Changing a nanobody against an MmcQ-like protein

The target is an MmcQ-like protein: MMTHKELEEYLLGFPNTWLDFPFGEGTSVYKVGHKETGEGKMFGLIADGSDPLRVSLKCDPQLAETLREKYESVQPGYHLNKKHWNTIICTGQLPDEEIKDLARLSYNLVAS

The starting nanobody, numbered sequentially along its chain: QVQLQESGGGLVAAGGSLRLSCAASGNTRDILNLGWYRQAPGKERELVASISRDGNTNYADSVKGRFTISRDNAKNTVYLAMASLKPEDTAVYYCAAFVDEPDGGGSLYSGVIQYWGQGTQVTVSS

The predicted pose of the binder on its target:
């Protein structure tokens, strides 16, 4: 299963992204936008030290509902708008490649 | 939308103290976190201190023990008490709000967005 560092490297591989800690060091926030001005939006969040790893990603509302119906490891976004955000508990129910695909979808929703 | 207005900056001698204030207005119920960043000439903007809706605080290592962040929920105002100031603390200090906007329109406008104030200059003379 993918580690926090491996997922972070994947998220930061998308164009115009950076890591920030607006809630402090316990929560990694992945933003896309204009780093030089600080203008940006979150497209991913990792709860530091979570075991299993927990990642929150933006998701199309219809797909988000479908995923939650099919997978116990996909839950409404923790402390986020539950219509647009899922929290994925990385138990292995979703393969790493599926989690990466969802991360790309989140990036695409936010970046444009 | 959230608007942020800073105040309290100025010139102070090394070893001195200042207190910054930031009043938030607009859709303040959606604010997840309030905080202060600073930017010195030629440097990237860096987090100084933040406070969550639940009151959890975080500080940059360079300011721990000298700066205190606090908030007044009734006034939607966050404060940064700065003590034992050093010339290295000289910067423009920006209030920041991290906001979860559950826009009713399209999903393209909804998001978790960081809003910024205009900044207030803090200058610490040696």
């Amino acid at each position: 299963m993918m580690t926090h560092k491996e997922l972070e490297e994947y998220l930061l591989g998308f164009p115009n992204t950076w890591l920030d800690f607006p809630f402090g060091e316990g929560t990694s926030v992945y933003k896309v936008g204009h780093k030089e001005t600080g203008e940006g939006k979150m497209f991913g969040l990792i709860a530091d030290g979570s075991d299993p790893l927990r990642v929150s990603l933006k998701c199309d509302p219809q797909l988000a509902e479908t995923l939650r119906e099919k997978y116990e490891s996909v839950q409404p976004g923790y402390h986020l708008n539950k219509k647009h955000w899922n929290t994925i508990i990385c138990t292995g129910q979703l393969p790493d490649e599926e989690i990466k695909d969802l991360a790309r979808l989140s990036y695409n929703l936010v970046a444009s | 939308q959230v608007q942020l207005q800073e105040s309290g900056g100025g010139l102070v001698a090394a070893g001195g103290s200042l207190r910054l204030s930031c009043a938030a207005s607009g859709n303040t119920r959606d604010i997840l976190n309030l905080g202060w960043y600073r930017q010195a000439p030629g440097k990237e903007r860096e987090l100084v201190a933040s406070i969550s809706r639940d009151g959890n605080t975080n500080y940059a290592d360079s300011v721990k023990g000298r700066f205190t962040i606090s908030r007044d929920n009734a006034k939607n105002t966050v404060y940064l008490a700065m003590a034992s100031l050093k010339p290295e603390d000289t910067a423009v200090y920006y209030c920041a709000a991290f906001v979860d906007e559950p826009d009713g329109g399209g999903s393209l406008y909804s998001g978790v967005i960081q809003y910024w104030g205009q900044g207030t200059q803090v200058t610490v003379s040696s």

All structures and changes in binding here are computed predictions, not laboratory measurements.

1. Q: What does S110L, in the binder's CDR3, do to the starting design? A: It is predicted to bind far more tightly. The serine's backbone hydrogen-bonds to target K58, whereas the leucine's bonds to target K41. Binder Y109 now lies against K58, and in the framework Y37 rests on target D20 while R45 bonds to the backbone of target T37. The leucine side chain has no clear partner, so it may help by reseating the loop. This design becomes the parent, the best so far, on which further changes are made.

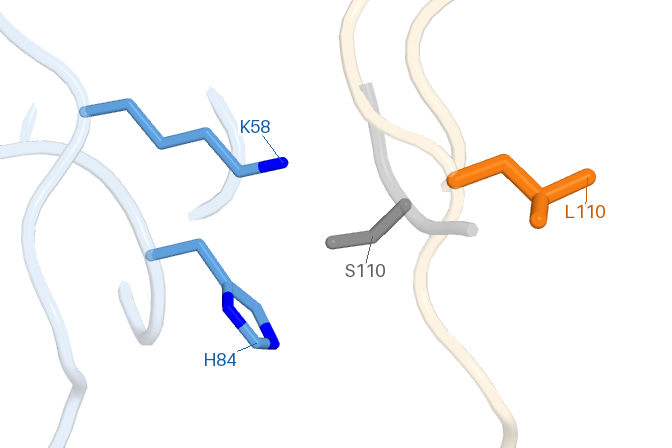
S110L beside target K58 and H84, with the old side chain gray, the new one orange and target residues blue. Each close-up shows one of several predicted models, with close polar atoms joined by dashes; only those that persist from model to model count as bonds in the text.

2. Q: How does N33F, in CDR1, compare with the parent? A: It ranks far worse. The asparagine hydrogen-bonds to the backbone of target P22 and sits against P22 and F23. With phenylalanine, the binder cannot be placed reliably. The ring offers no such hydrogen bond and is probably too bulky for a spot so close to the target loop. The parent keeps N33.

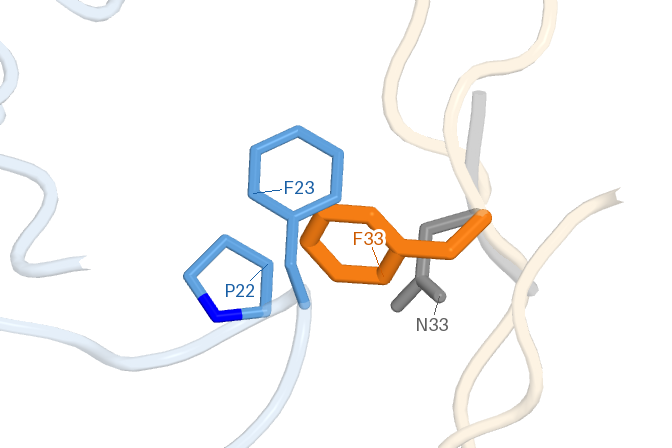
N33F laid onto the parent's pose, with target P22 and F23.

3. Q: What happens when Y109F, G111D and V112W enter CDR3 together? A: The design is much less likely to bind, by the model. In the parent, Y109 nestles among target K58, N81, H84 and W85, hydrogen-bonding to W85. G111 grazes K58, and V112 touches target M42 and W85 while pairing backbones with M42. The new pose is uncertain. The lost hydroxyl, the added charge or the bulky tryptophan could each be responsible, and none of the changes is kept.

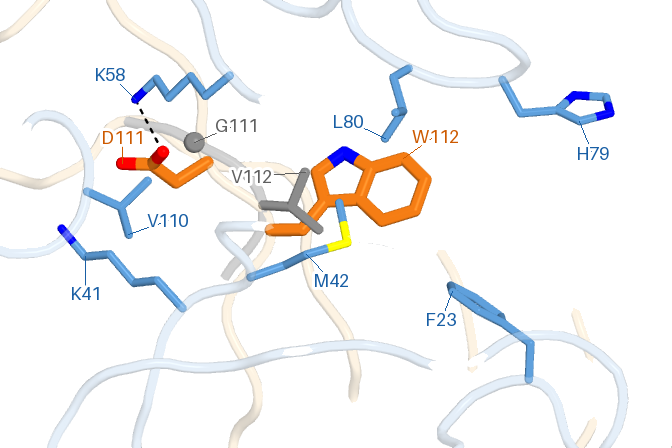
V112W and G111D among target residues including K41, M42 and K58.

4. Q: What is the effect of P102N, in CDR3? A: Computed binding goes up. The proline only brushes target N81, while the asparagine hydrogen-bonds to it, as two amides readily can. The gain could come from that bond or from freeing the loop of proline's rigid backbone, and this design cannot separate the two. It becomes the parent.

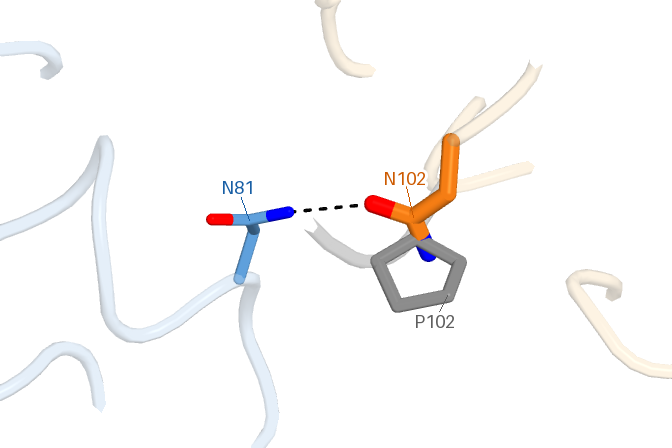
P102N near target N81, with the old binder laid onto the new pose.

5. Q: How do S52W and N56I in CDR2 fare alongside N102Y in CDR3? A: The combination ranks better. Binder S52 and N56 have no lasting contact with the target, but W52 lies against target F23 and H79, and I56 against H79. Y102 keeps the bond to target N81. The pose shifts: binder Y37 trades its bond to target D20 for one to the P22 backbone, S50 bonds to the F23 backbone, and D54 bonds to H79. Binder L32 leaves F23, and N33 loses its bond to P22. Covering the target's rings with larger nonpolar groups plausibly helps, though no single change can be credited. All three pass into the new parent.

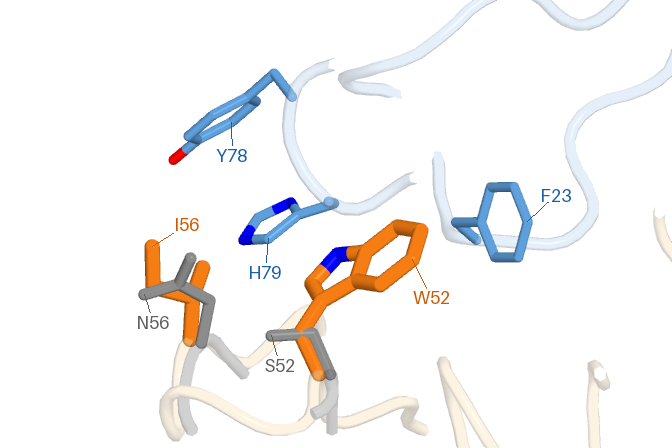
S52W and N56I with target F23, Y78 and H79, the old binder laid onto the new pose.

6. Q: What follows from F98V, in CDR3? A: The design is predicted to bind much more weakly. The phenylalanine spans target P22 and F23, while valine reaches only F23. Binder I56 also leaves target H79, D100 loses its bond to N81, and I113 leaves K41. New contacts from binder S50 to F23 and from V112 to the M42 backbone do not compensate. The broad ring seems to steady the wider interface, and F98 stays.

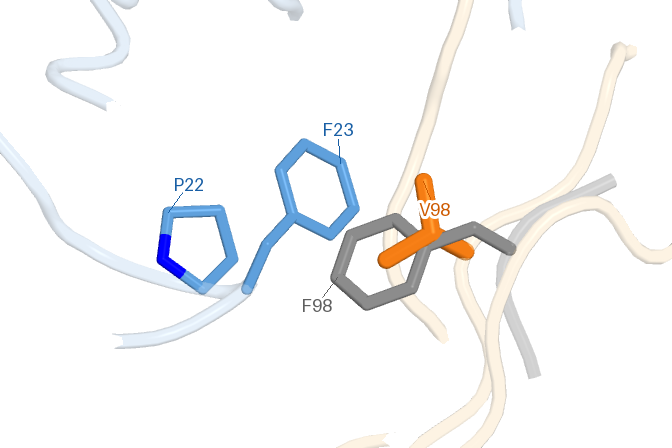
F98V next to target P22 and F23.

7. Q: Where does V112I, in CDR3, leave the design? A: The change is predicted to be neutral. Valine rests on target M42, and the slightly larger isoleucine touches both M42 and W85. This hydrophobic patch apparently accepts either branched side chain, and the added contact brings no clear gain. The parent keeps valine.

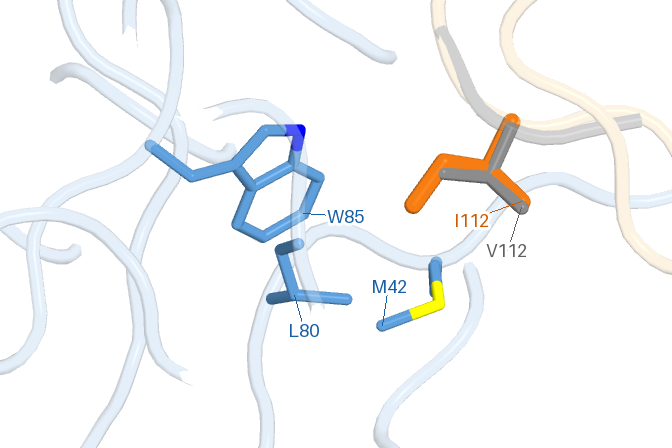
V112I with target M42, L80 and W85.

8. Q: What does D100E do in CDR3? A: Computed binding goes down. The aspartate sits against target N81 and hydrogen-bonds to it. Glutamate does the same and also bonds to the N81 backbone, but binder I56 loses touch with target H79. The charge is unchanged, so the extra length may nudge the binder out of its best fit. D100 is retained.

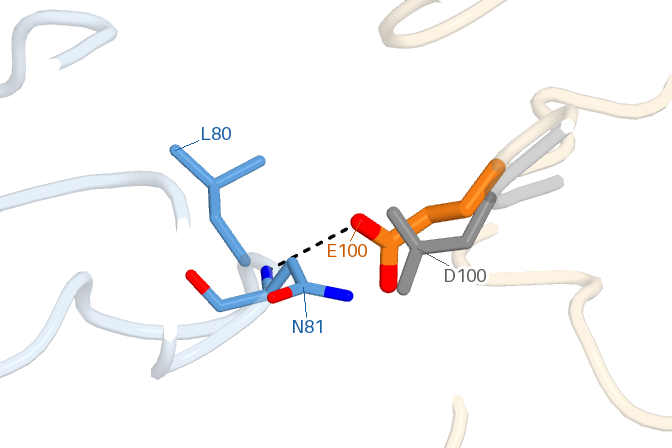
D100E beside target L80 and N81.

9. Q: How does the design respond to I56L, in CDR2? A: It ranks about the same as the parent. Both side chains lie against target H79. They match in size and differ in branching, which suggests that the exact shape of this nonpolar contact matters little. I56 remains.

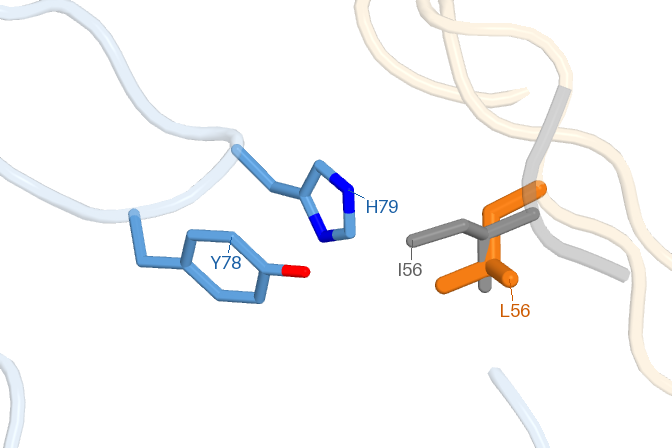
I56L beside target Y78 and H79.

10. Q: What comes of D54P, also in CDR2? A: The change is predicted to be strongly deleterious. The aspartate hydrogen-bonds to target H79, and with proline no dependable pose emerges. Proline lacks the carboxylate for that bond and may also bend the loop that presents binder W52 and I56. The parent keeps D54.

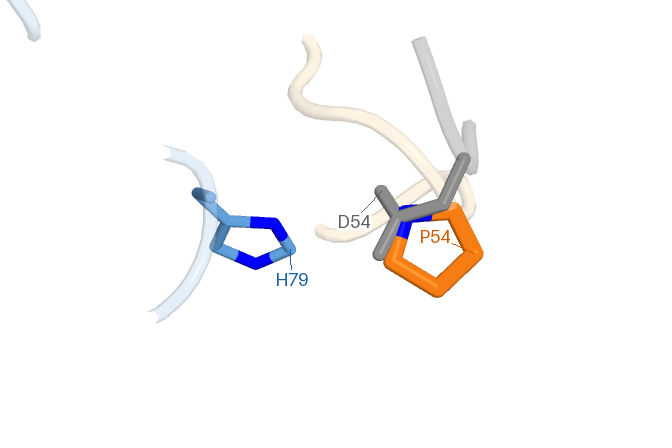
D54P with target H79.

11. Q: How does F98L, in CDR3, rank? A: Far worse than the parent. Like valine, leucine keeps the contact with target F23 and loses the one with P22. A new contact between binder L47 and target G24 does not make up for it. Since both aliphatic replacements give up the same partner, the reach and flat face of the ring appear to matter beyond hydrophobicity alone. F98 stays.

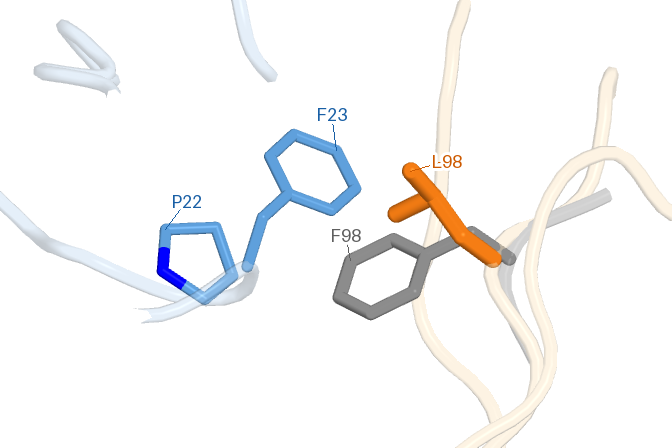
F98L next to target P22 and F23.

12. Q: What happens with L32Y in CDR1, N58H in CDR2 and D100N in CDR3? A: By the model, this design is far less likely to bind. In the parent, L32 skims target H79 and L80, binder N58 skims target F23 and G24, and D100 bonds to target N81. The new design has no trustworthy placement. Rings might crowd the two glancing positions, or the charge at 100 might be missed, but the causes cannot be separated. All three changes are dropped.

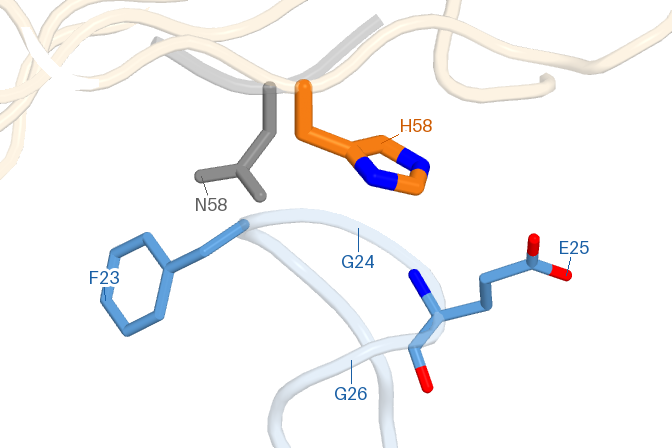
N58H beside target F23, G24, E25 and G26.

13. Q: What is the result of Y102F, in CDR3? A: Computed binding is essentially unchanged. Without the hydroxyl, the hydrogen bond to target N81 disappears and the ring only grazes that residue. The bond therefore looks dispensable in this parent, which hints that the gain in design 4 may owe something to removing proline. Y102 is kept.

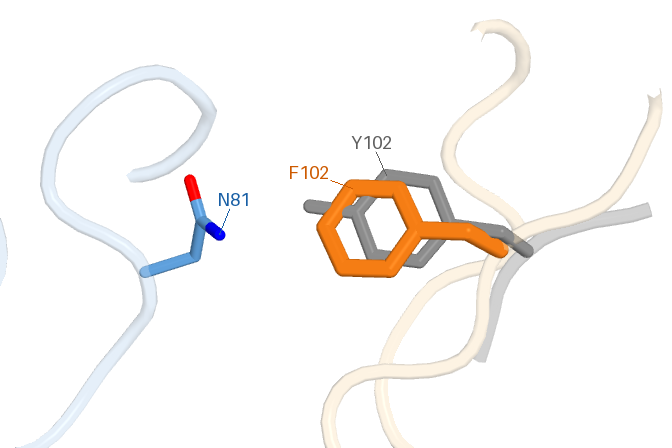
Y102F near target N81.

14. Q: How do W52Q and N58V in CDR2 perform with Q114E in CDR3? A: Together they are predicted to be strongly deleterious. Q52 touches and hydrogen-bonds to target H79 but gives up the tryptophan's contact with F23. Binder V58, like the asparagine, only skims F23 and G24. E114 turns a faint contact with target K31 into a salt bridge, and binder Y37 settles against target P22. However, binder S50 loses its bond to the F23 backbone, and L110 its bond to target K41. Uncovering F23 is a plausible cause, though not an isolated one, and the salt bridge does not rescue the set. The parent stands.

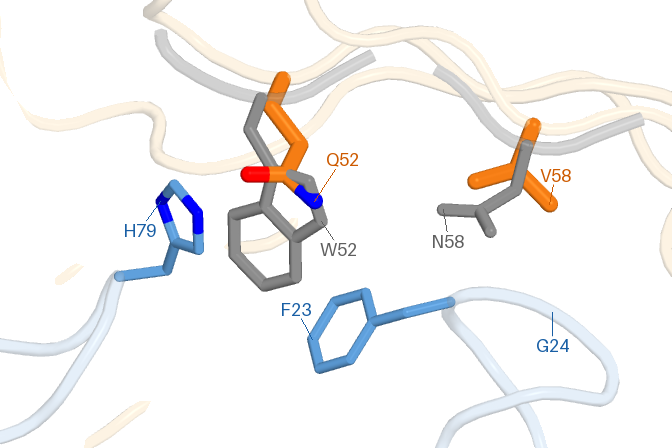
W52Q and N58V with target F23, G24 and H79.

15. Q: What does D100R, in CDR3, bring? A: It ranks far worse. A short acid bonded to target N81 gives way to a long, positive side chain, and the binder's position becomes uncertain. Arginine may be too long here, as even glutamate seems to be, and its charge may be unwelcome near target K82. D100 stays.

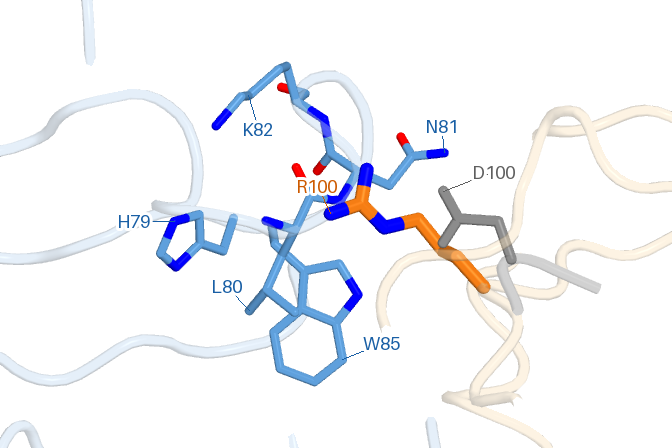
D100R laid onto the parent's pose, with target residues including N81, K82 and W85.

16. Q: How does Y109F fare on its own in CDR3? A: It is predicted to bind far more weakly. The tyrosine lies among target K58, N81, H84 and W85 and hydrogen-bonds to W85. The phenylalanine is modelled elsewhere, against the target's own L109 and S112, and binder Y102 loses its bond to N81. This hydroxyl, unlike the one at 102, appears to hold its ring in place. Its loss alone could account for design 3, although that does not clear the other changes there. Y109 is retained.

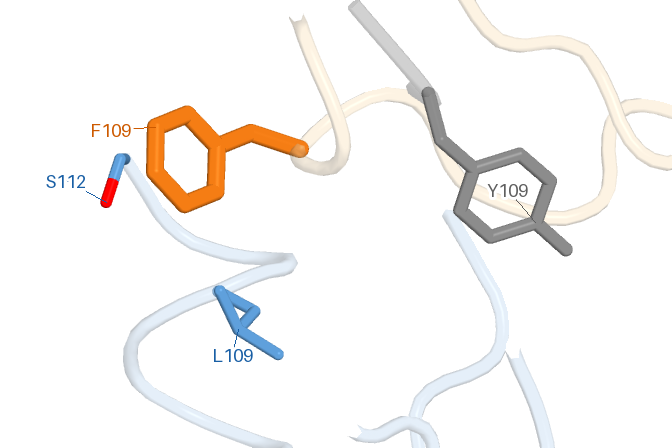
Y109F with target L109 and S112, the old binder laid onto the new pose.

17. Q: What is the effect of N33T, in CDR1? A: Computed binding drops sharply. Threonine touches target F23 just as asparagine does, so the local contact does not explain the result. Elsewhere, binder Y37, S50 and D54 lose their hydrogen bonds to target P22, F23 and H79, while binder N58 gains contact with target G24, and F98 with target V29 and K31. Together with N33F, this suggests that asparagine's particular shape and polarity help seat the binder. N33 stays.

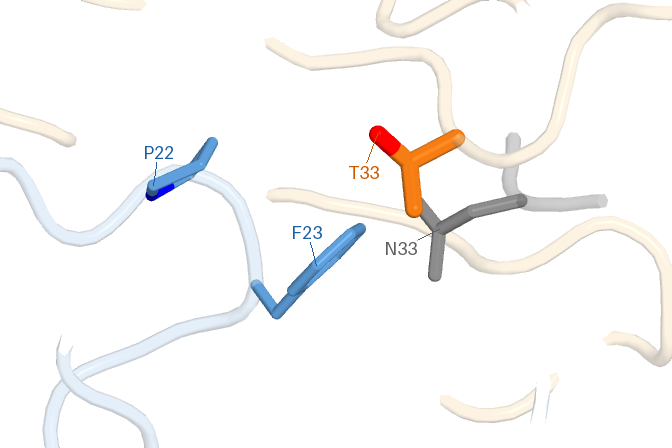
N33T beside target P22 and F23.

18. Q: How does D100K, in CDR3, compare with the parent? A: The change is predicted to be highly deleterious. Lysine replaces the aspartate that bonds to target N81 and, as with arginine, no reliable complex is found. Both are long and positive, and neither side chain can accept a hydrogen bond, so a short acid seems the better match. The parent is unchanged.

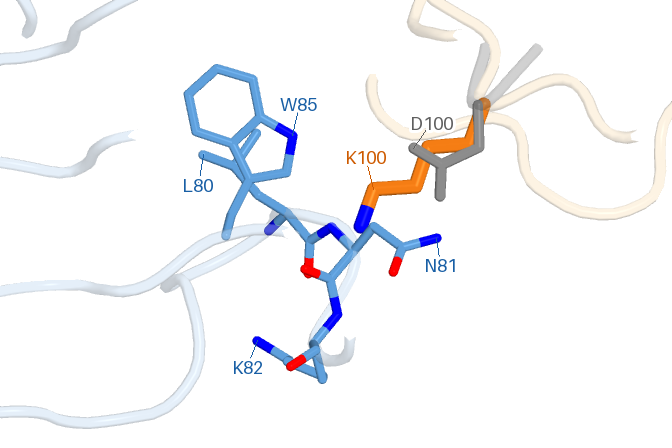
D100K laid onto the parent's pose, with target L80, N81, K82 and W85.

19. Q: What do D100E, Y102L and V112S do together in CDR3? A: The design ranks far worse. E100 still touches target N81 but hydrogen-bonds to W85 instead. L102 gives up the bond to N81 and leans on target H84. S112 only grazes target M42, where valine rests, and its neighbors. Binder S50 gains contact with target F23, but F98 leaves P22 and Y109 leaves N81 and W85. D100E alone carries a smaller predicted cost, so the other changes probably add to it, perhaps by unsettling Y109. None is kept.

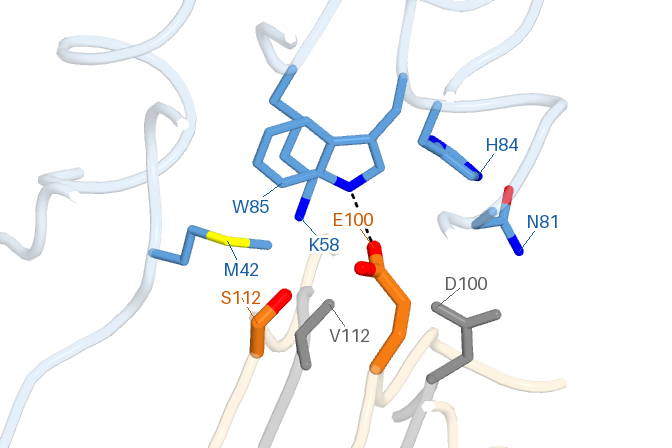
D100E and V112S among target M42, K58, N81, H84 and W85.

The best design overall is design 5, which carries S52W, N56I, P102Y and S110L. It ranks far better than the start, and its interface is predicted with confidence.

Its sequence is: QVQLQESGGGLVAAGGSLRLSCAASGNTRDILNLGWYRQAPGKERELVASIWRDGITNYADSVKGRFTISRDNAKNTVYLAMASLKPEDTAVYYCAAFVDEYDGGGSLYLGVIQYWGQGTQVTVSS

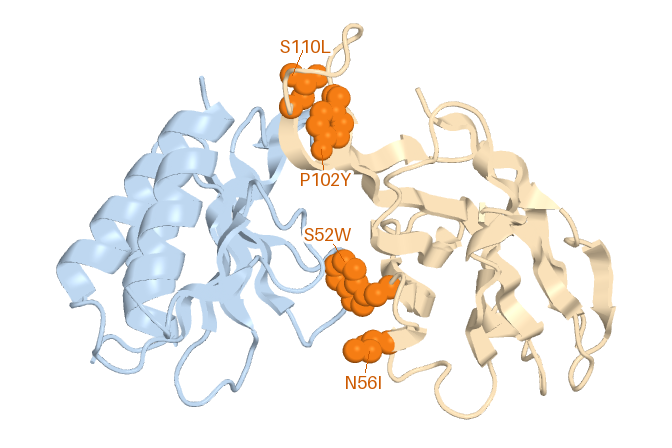
The whole final complex, with the target pale blue, the binder pale orange and side chains that differ from the start as orange spheres.

What does this target want from a binder? Around target P22 and F23, the predictions favor a phenylalanine at binder 98 and an asparagine at 33, with Y37 and S50 bonding to the target backbone. At target H79 they favor an aspartate at binder 54 and nonpolar cover, from a tryptophan at 52 that also reaches F23 and from isoleucine or leucine at 56. The support for 52 and for enlarging 56 comes only from combined changes.

Around target K58, N81, H84 and W85, the predictions favor a tyrosine at binder 109, hydroxyl included, and an aspartate at 100. Position 102 takes tyrosine or phenylalanine equally, and the starting proline is less favored than asparagine. Along target K41 and M42, they favor leucine over serine at binder 110 and valine or isoleucine at 112, with I113 resting on K41.

The predictions disfavor aliphatic replacements at binder 98, phenylalanine or threonine at 33, proline at 54, loss of the hydroxyl at 109, and longer or positive side chains at 100. They also give little reason to pursue an extra hydrogen bond or salt bridge when it comes at the expense of the contacts that seat the binder.